# Stepwise mutation of a minibinder against DnaK

The target is the molecular chaperone DnaK from Cyclobacteriaceae, possibly a single domain of it.

Target sequence: MKISKKDFDQMKKKYDDEIRKGGKGQGPSRNVDNQTNWIFFDRKTIEELLQKTDPDKGGIRIYFTEYTEETAQQLYPDNPDDYIGRLNLVISPANAEGTMLTHAGVEEEYYNKGASCPPTCE

Starting binder sequence: RSELFLDAEIEADPDDASITVFFTRKAKRLRAVALLDAEFGGVSAITLDYDPDDGLTIHLTLARRR

This is the structural model for those sequences.
């Protein structure tokens, strides 16, 4: 799922304010105790991102973020409480040359398509 | 610090709390480990395992607080 810069900034700020400072993520009523162990991005997601990059030197940028109440409700309306305060990874296409000359008027693309364990552990 | 891997390079940006993984579309398999500074909070390392037939799994290693 592609997310807006506004949503990304929210999630980044919650991570910066809580987990990044060595704390626990604030869940819906208490801190998250069983924090994210792994996240999986399927092949199709990875291939779509890489198609936007240099075929020889492109890559993926991974941002540490944290679900907010608003973003958890928006992205996981069936079970948002499982996500609020949970460490997450947002990914973007990255170029080795990652300069303004390569992408004048840069499109900020943020993807939240990972399957997270918890809560989705096979 | 990368281990023995086919086509991967990892750069960590502690100021932005982000990690960039560079690999070619011709990579058959990629596995990399990055050790992270305290600037990444409670995450002390990540392990990336890219299987081109399946996808990318990112494991997070939580730092022990003491």
């Amino acid at each position: 799922m592609k997310i807006s810069k506004k949503d990304f900034d929210q999630m980044k700020k919650k991570y910066d304010d809580e987990i990044r400072k060595g704390g626990k993520g604030q869940g819906p009523s208490r801190n998250v105790d069983n924090q994210t162990n792994w996240i999986f991005f399927d092949r199709k997601t990875i291939e779509e991102l890489l198609q936007k990059t240099d075929p020889d030197k492109g890559g993926i940028r991974i941002y540490f973020t944290e679900y907010t109440e608003e973003t958890a409700q928006q992205l996981y309306p069936d079970n948002p409480d499982d996500y609020i305060g949970r460490l997450n990874l947002v990914i973007s296409p990255a170029n080795a040359e990652g300069t303004m000359l390569t992408h004048a008027g840069v499109e900020e693309e943020y993807y939240n398509k990972g399957a997270s364990c918890p809560p989705t552990c096979e | 610090r990368s281990e023995l891997f086919l086509d991967a390079e990892i750069e960590a940006d502690p100021d932005d709390a982000s990690i960039t993984v560079f690999f070619t579309r011709k990579a058959k398999r990629l596995r990399a480990v990055a050790l992270l500074d305290a600037e990444f909070g409670g995450v002390s390392a990540i392990t990336l395992d890219y299987d081109p037939d399946d996808g990318l799994t990112i494991h997070l290693t939580l730092a022990r607080r003491r």

Every structure and outcome here reflects a computational prediction of the interface rather than a laboratory measurement.

## 1. Leu56 to Tyr and Leu60 to Asp

These mutations are predicted to weaken binding greatly, so the starting design remains the template. Its leucines pair through the backbone with target Phe41 and Asn37 and pack against target Ile46, Thr36 and Leu87. The mutant cannot be placed reliably; added bulk or a partly buried charge may be responsible.

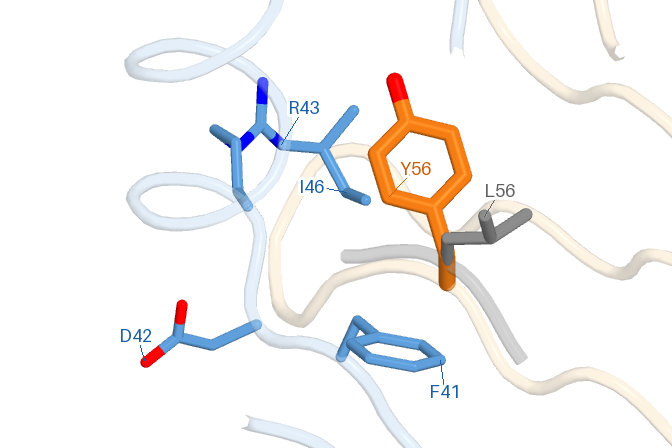
Leu56 to Tyr (old side chain gray, new orange), with target Phe41, Asp42, Arg43 and Ile46 in blue. In every panel, a dashed line is a polar contact in that particular model; a bond that most other predictions lack is treated as absent in the text.

## 2. Ser18 to Val, Leu48 to Ile and Gly55 to Gln

The combination is predicted to be strongly deleterious and is discarded. Val18 adds target Ile62 to the serine's contacts, while position 48 loses its faint contact with that residue. Gln55 meets target Phe40 in place of binder Asp54. These modest shifts do not explain so large a loss.

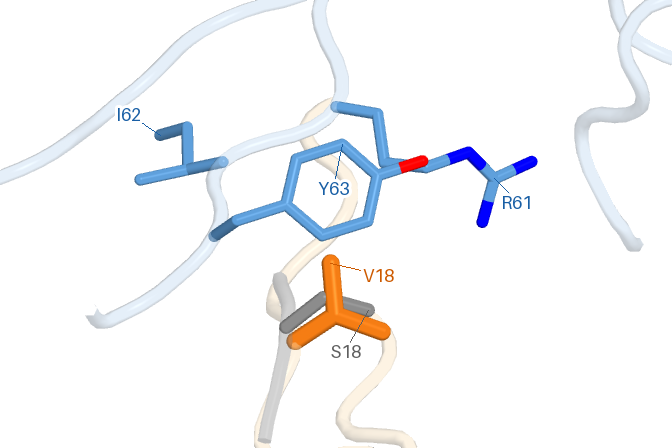
Ser18 to Val beside target Arg61, Ile62 and Tyr63.

## 3. Ser18 to Thr, Arg25 to Phe and Pro52 to Asp

This variant is expected to be a much weaker binder, and the template stands. Thr18 loses the serine's packing on target Arg61, Phe25 only grazes target Pro55, and the Asp52 backbone bonds to target Arg43. Binder Glu39 and Phe40 lose hydrogen bonds to target Arg20 and Tyr15, which may contribute.

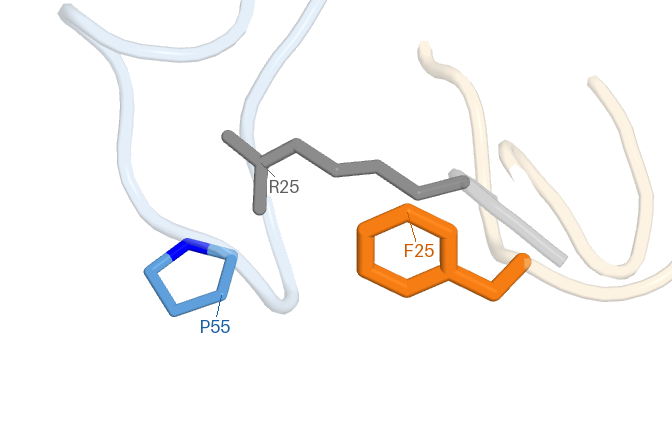
Arg25 to Phe near target Pro55, with the old binder superimposed on the new pose.

## 4. Gly42 to Arg and His59 to Arg

The pair is predicted to strengthen binding and enters the template. Where Gly42 scarcely reaches target Ile19, Arg42 forms a backbone hydrogen bond with it and lies against target Gly22 and Gly23. Arg59 keeps the histidine's contact with target Trp38, although binder Thr57 loses its own. Closer loop contact may help, but neither mutation is tested alone.

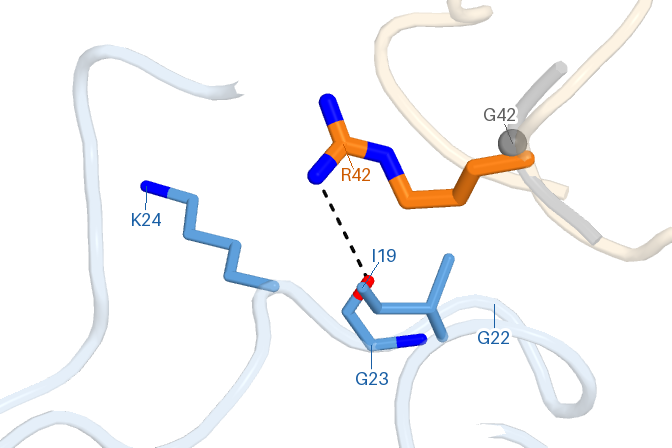
Gly42 to Arg with target Ile19, Gly22, Gly23 and Lys24.

## 5. Ile19 to Val and Leu62 to Tyr

Together these mutations are predicted to be beneficial, and both are kept. The shorter Val19 still pairs with target Ile62 but no longer reaches target Phe64. Tyr62 retains contact with target Gln35 and adds packing and a hydrogen bond at target Thr36. Binder Thr24 and Arg25 also engage target Pro55, Asp56 and Leu50. These gains plausibly outweigh hydrogen bonds lost at binder Phe40 and Arg42.

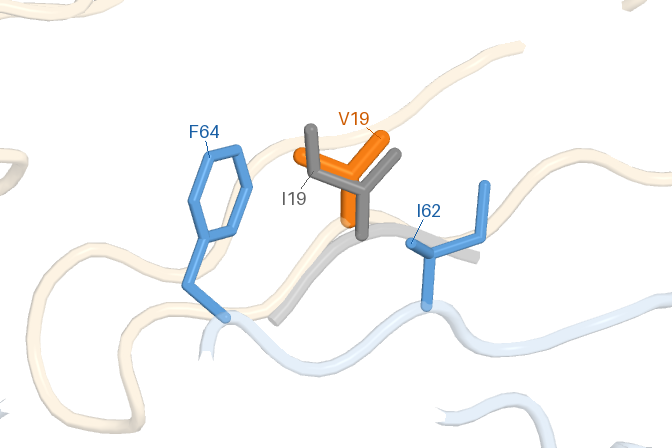
Ile19 to Val beside target Ile62 and Phe64.

## 6. Val19 to Gln and Arg59 to Val

This step is predicted to weaken binding and is not retained. Gln19 reaches target Phe64 but loses backbone pairing with target Ile62, and Val59 has little of the arginine's contact with target Trp38. A polar amide may suit these hydrophobic neighbors poorly, and valine may be too short to cover the tryptophan.

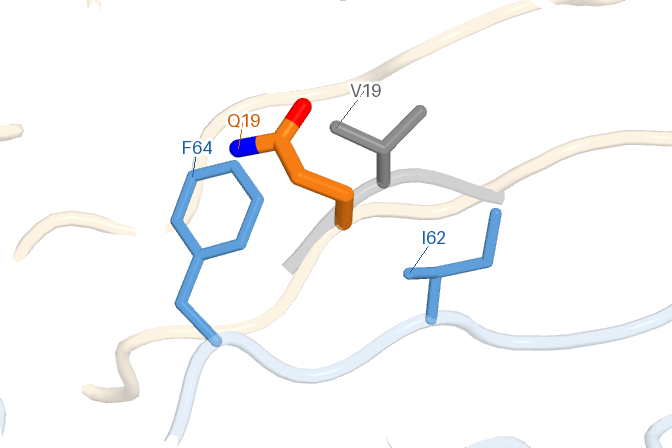
Val19 to Gln beside target Ile62 and Phe64.

## 7. Leu36 to Thr and Leu60 to Phe

The mutations are predicted to be damaging and are dropped. Thr36 gives up the leucine's contact with target Phe64, whereas Phe60 keeps its partners and adds target Trp38, Ile39 and Leu89. Binder Thr24 and Arg25 lose packing, suggesting that local gains come at the expense of fit elsewhere.

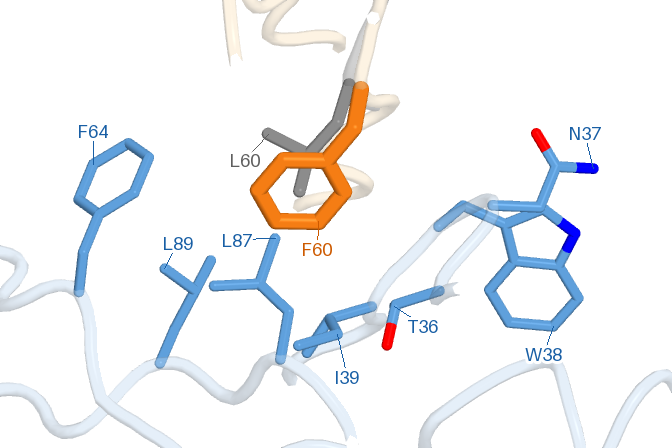
Leu60 to Phe among target Thr36, Trp38, Ile39, Phe64, Leu87 and Leu89.

## 8. Ala17 to Glu, Phe22 to Leu and Leu56 to Arg

A far weaker binder is expected, leaving the template unchanged. In the template, Ala17 sits against target Tyr15 and Arg20, Phe22 against target Ala96, and Leu56 against target Ile46. No dependable complex emerges for the mutant, perhaps because long, charged side chains disrupt two closely packed strand positions.

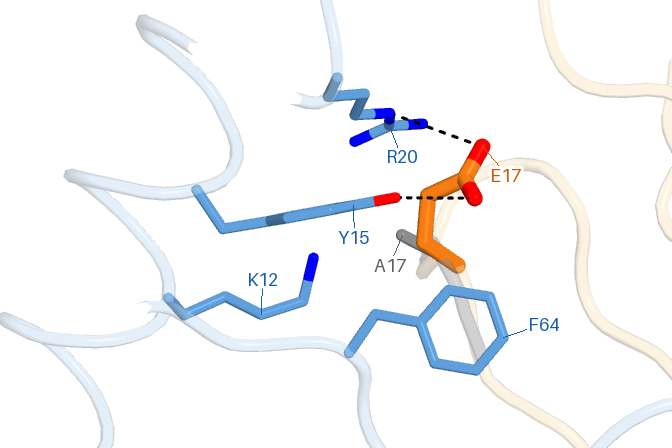
Ala17 to Glu with target Lys12, Tyr15, Arg20 and Phe64.

## 9. Val21 to Leu, Phe22 to Tyr and Pro52 to Ala

The set is predicted to be advantageous and is carried forward. Leu21 preserves backbone pairing with target Ile60, Tyr22 covers target Asn95 as well as Ala96, and Ala52 remains peripheral. Binder Thr24 and Arg25 trade some packing for hydrogen bonds to the backbone of target Pro55. This may secure their loop, though no single mutation can be credited.

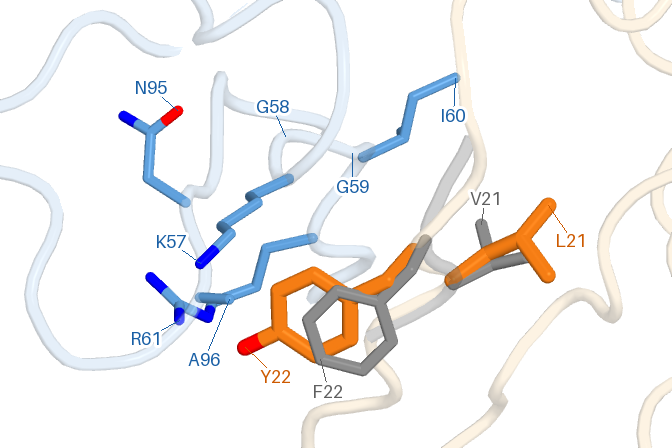
Phe22 to Tyr and Val21 to Leu near target Gly58, Ile60, Asn95 and Ala96.

## 10. Tyr22 to Phe and Asp54 to Arg

This step is predicted to be neutral, and the template stays. Either ring packs against target Asn95 and Ala96, so the hydroxyl appears dispensable. Arg54 loses contact with target Phe40 but keeps the backbone bond to target Arg43, which may explain the tolerance for reversed charge.

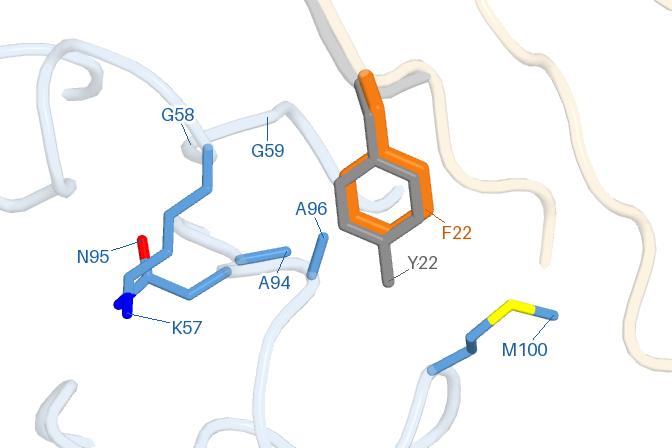
Tyr22 to Phe near target Gly58, Asn95 and Ala96.

## 11. Glu3 to Leu and Ile46 to Val

The pair is predicted to be tolerated without benefit and is not adopted. Position 3 makes no stable target contact with either residue. Val46 loses target Ile62 but still touches target Phe64, apparently enough at this position.

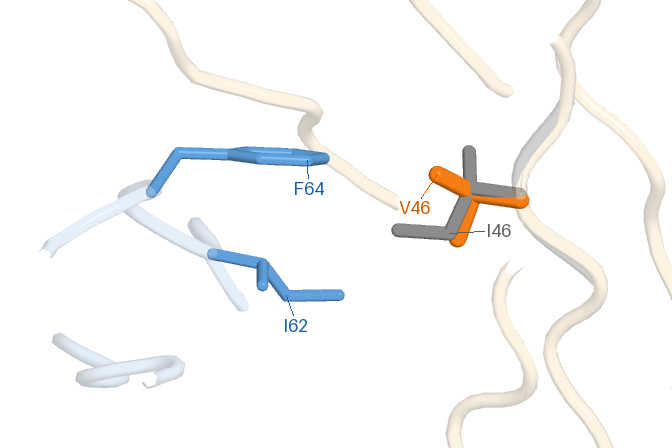
Ile46 to Val beside target Ile62 and Phe64.

## 12. Arg42 to Thr and Val43 to Gly

Binding is predicted to weaken, so neither mutation is kept. Thr42 exchanges the arginine's hydrogen bond and packing at target Gly22 for contact with target Phe64 and Leu87. Gly43 loses the valine's contact with target Phe64, and binder Gly41 loses its bond to target Arg20. The added glycine may loosen this loop.

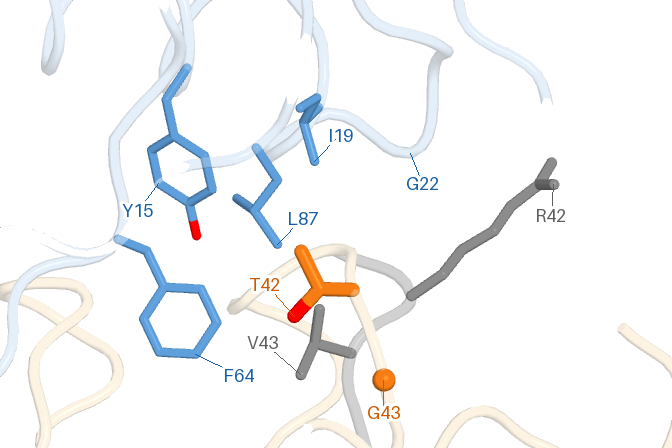
Arg42 to Thr and Val43 to Gly with target Gly22, Phe64 and Leu87.

## 13. Leu21 to Lys and Arg25 to Leu

These mutations are predicted to be severely damaging and are discarded. Lys21 maintains backbone pairing with target Ile60 but brings a charge near that nonpolar residue. Leu25 still touches target Leu50, yet lacks the arginine's hydrogen bonds to target Leu50 and Pro55. Either change could be costly.

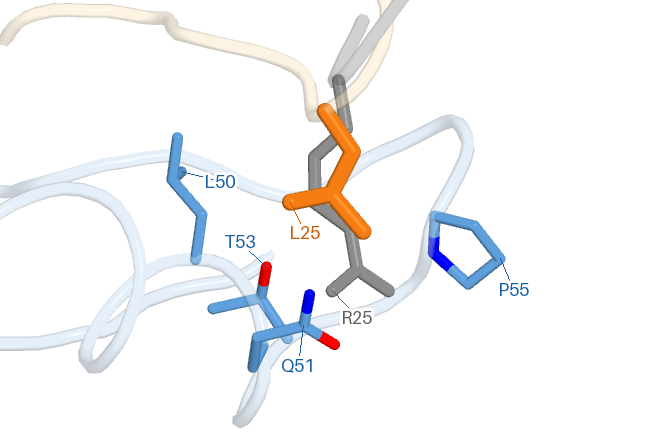
Arg25 to Leu with target Leu50, Gln51, Thr53 and Pro55.

## 14. Leu21 to Ala and Gly41 to Ser

The variant is expected to be a weaker binder and is set aside. Ala21 still pairs with target Ile60 but offers less hydrophobic surface. Ser41 bonds to target Ile19 in place of the glycine's backbone bond to target Arg20. Binder Ala17 and Glu39 also lose contact with that arginine, suggesting a disturbed local fit.

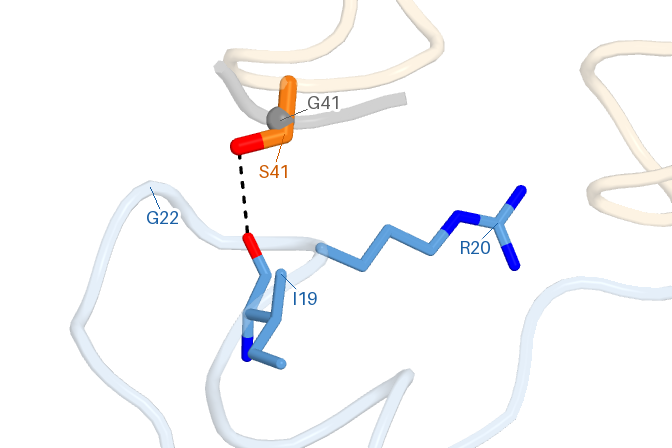
Gly41 to Ser beside target Ile19, Arg20 and Gly22.

## 15. Val19 to Tyr, Leu21 to Ala and Asp54 to Ala

This combination is predicted to be highly deleterious, and the template holds. Backbone bonds to target Ile62, Ile60 and Arg43 persist, but Ala54 loses target Phe40, and binder Ile46 and Leu60 lose target Phe64. Bulky tyrosine and small alanine may upset hydrophobic packing, which new salt bridges to target Arg61 apparently cannot offset.

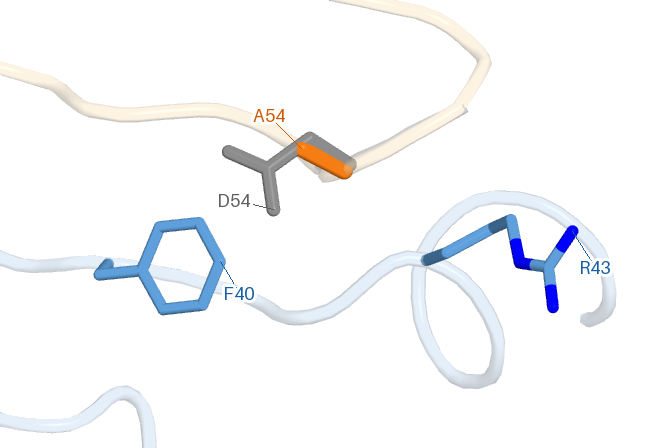
Asp54 to Ala near target Phe40 and Arg43.

## 16. Phe40 to Lys and Leu60 to Pro

The pair is predicted to weaken binding and is dropped. Lys40 trades aromatic packing on target Phe64 for a backbone bond to target Gly22. Pro60 retains only target Leu87 among the leucine's partners. Proline lacks an amide hydrogen, which probably explains the lost pairing with target Asn37.

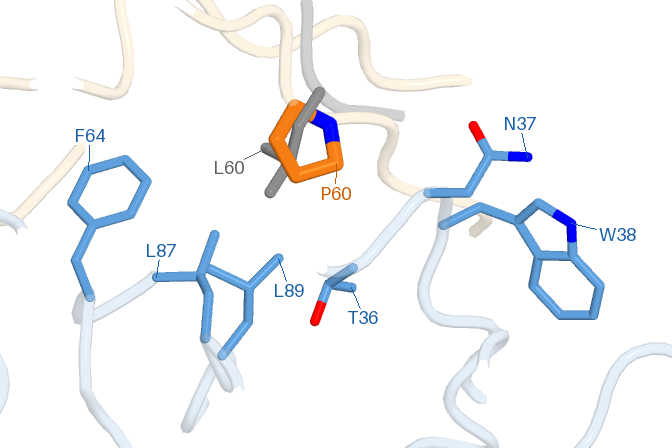
Leu60 to Pro among target Thr36, Asn37, Phe64 and Leu87.

## Final design and target preferences

The best design combines the mutations of steps 4, 5 and 9 and is expected to bind far more strongly than the start, with a confidently predicted interface.

Final sequence: RSELFLDAEIEADPDDASVTLYFTRKAKRLRAVALLDAEFGRVSAITLDYDADDGLTIRLTYARRR

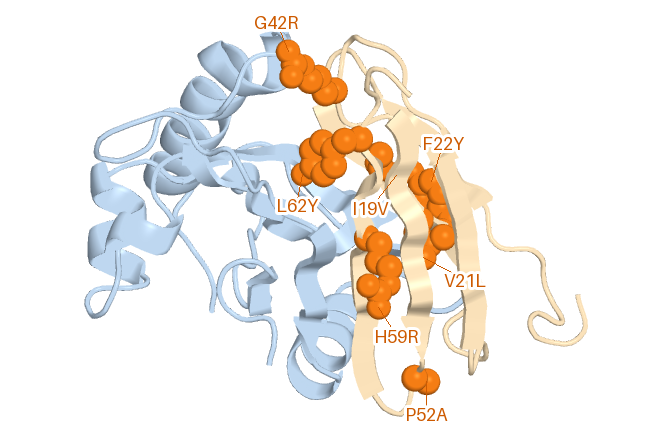
The final complex, with the target pale blue, the binder pale orange and mutated side chains as orange spheres.

The predictions favor two binder strands paired with the target backbone: residues 17–23 along target Gly58–Phe64, and residues 54–60 along target Asn37–Arg43. Because mutations are tested in groups, individual preferences are inferences. The favored strands carry a small residue at 17, aliphatic residues at 19, 21, 56, 58 and 60, and an aromatic ring at 22, with Arg59 against target Trp38 and Tyr62 against target Thr36.

In the binder's loops, the predictions favor hydrophobic Leu36, Phe40 and Val43 around target Phe64, glycine at 41, and arginines at 25 and 42 that hydrogen bond to the target backbone. They disfavor charged or polar replacements at the nonpolar sites tested, aromatic bulk at 19, 56 or 60, alanine at 21 and proline at 60, even when such variants gain contacts elsewhere.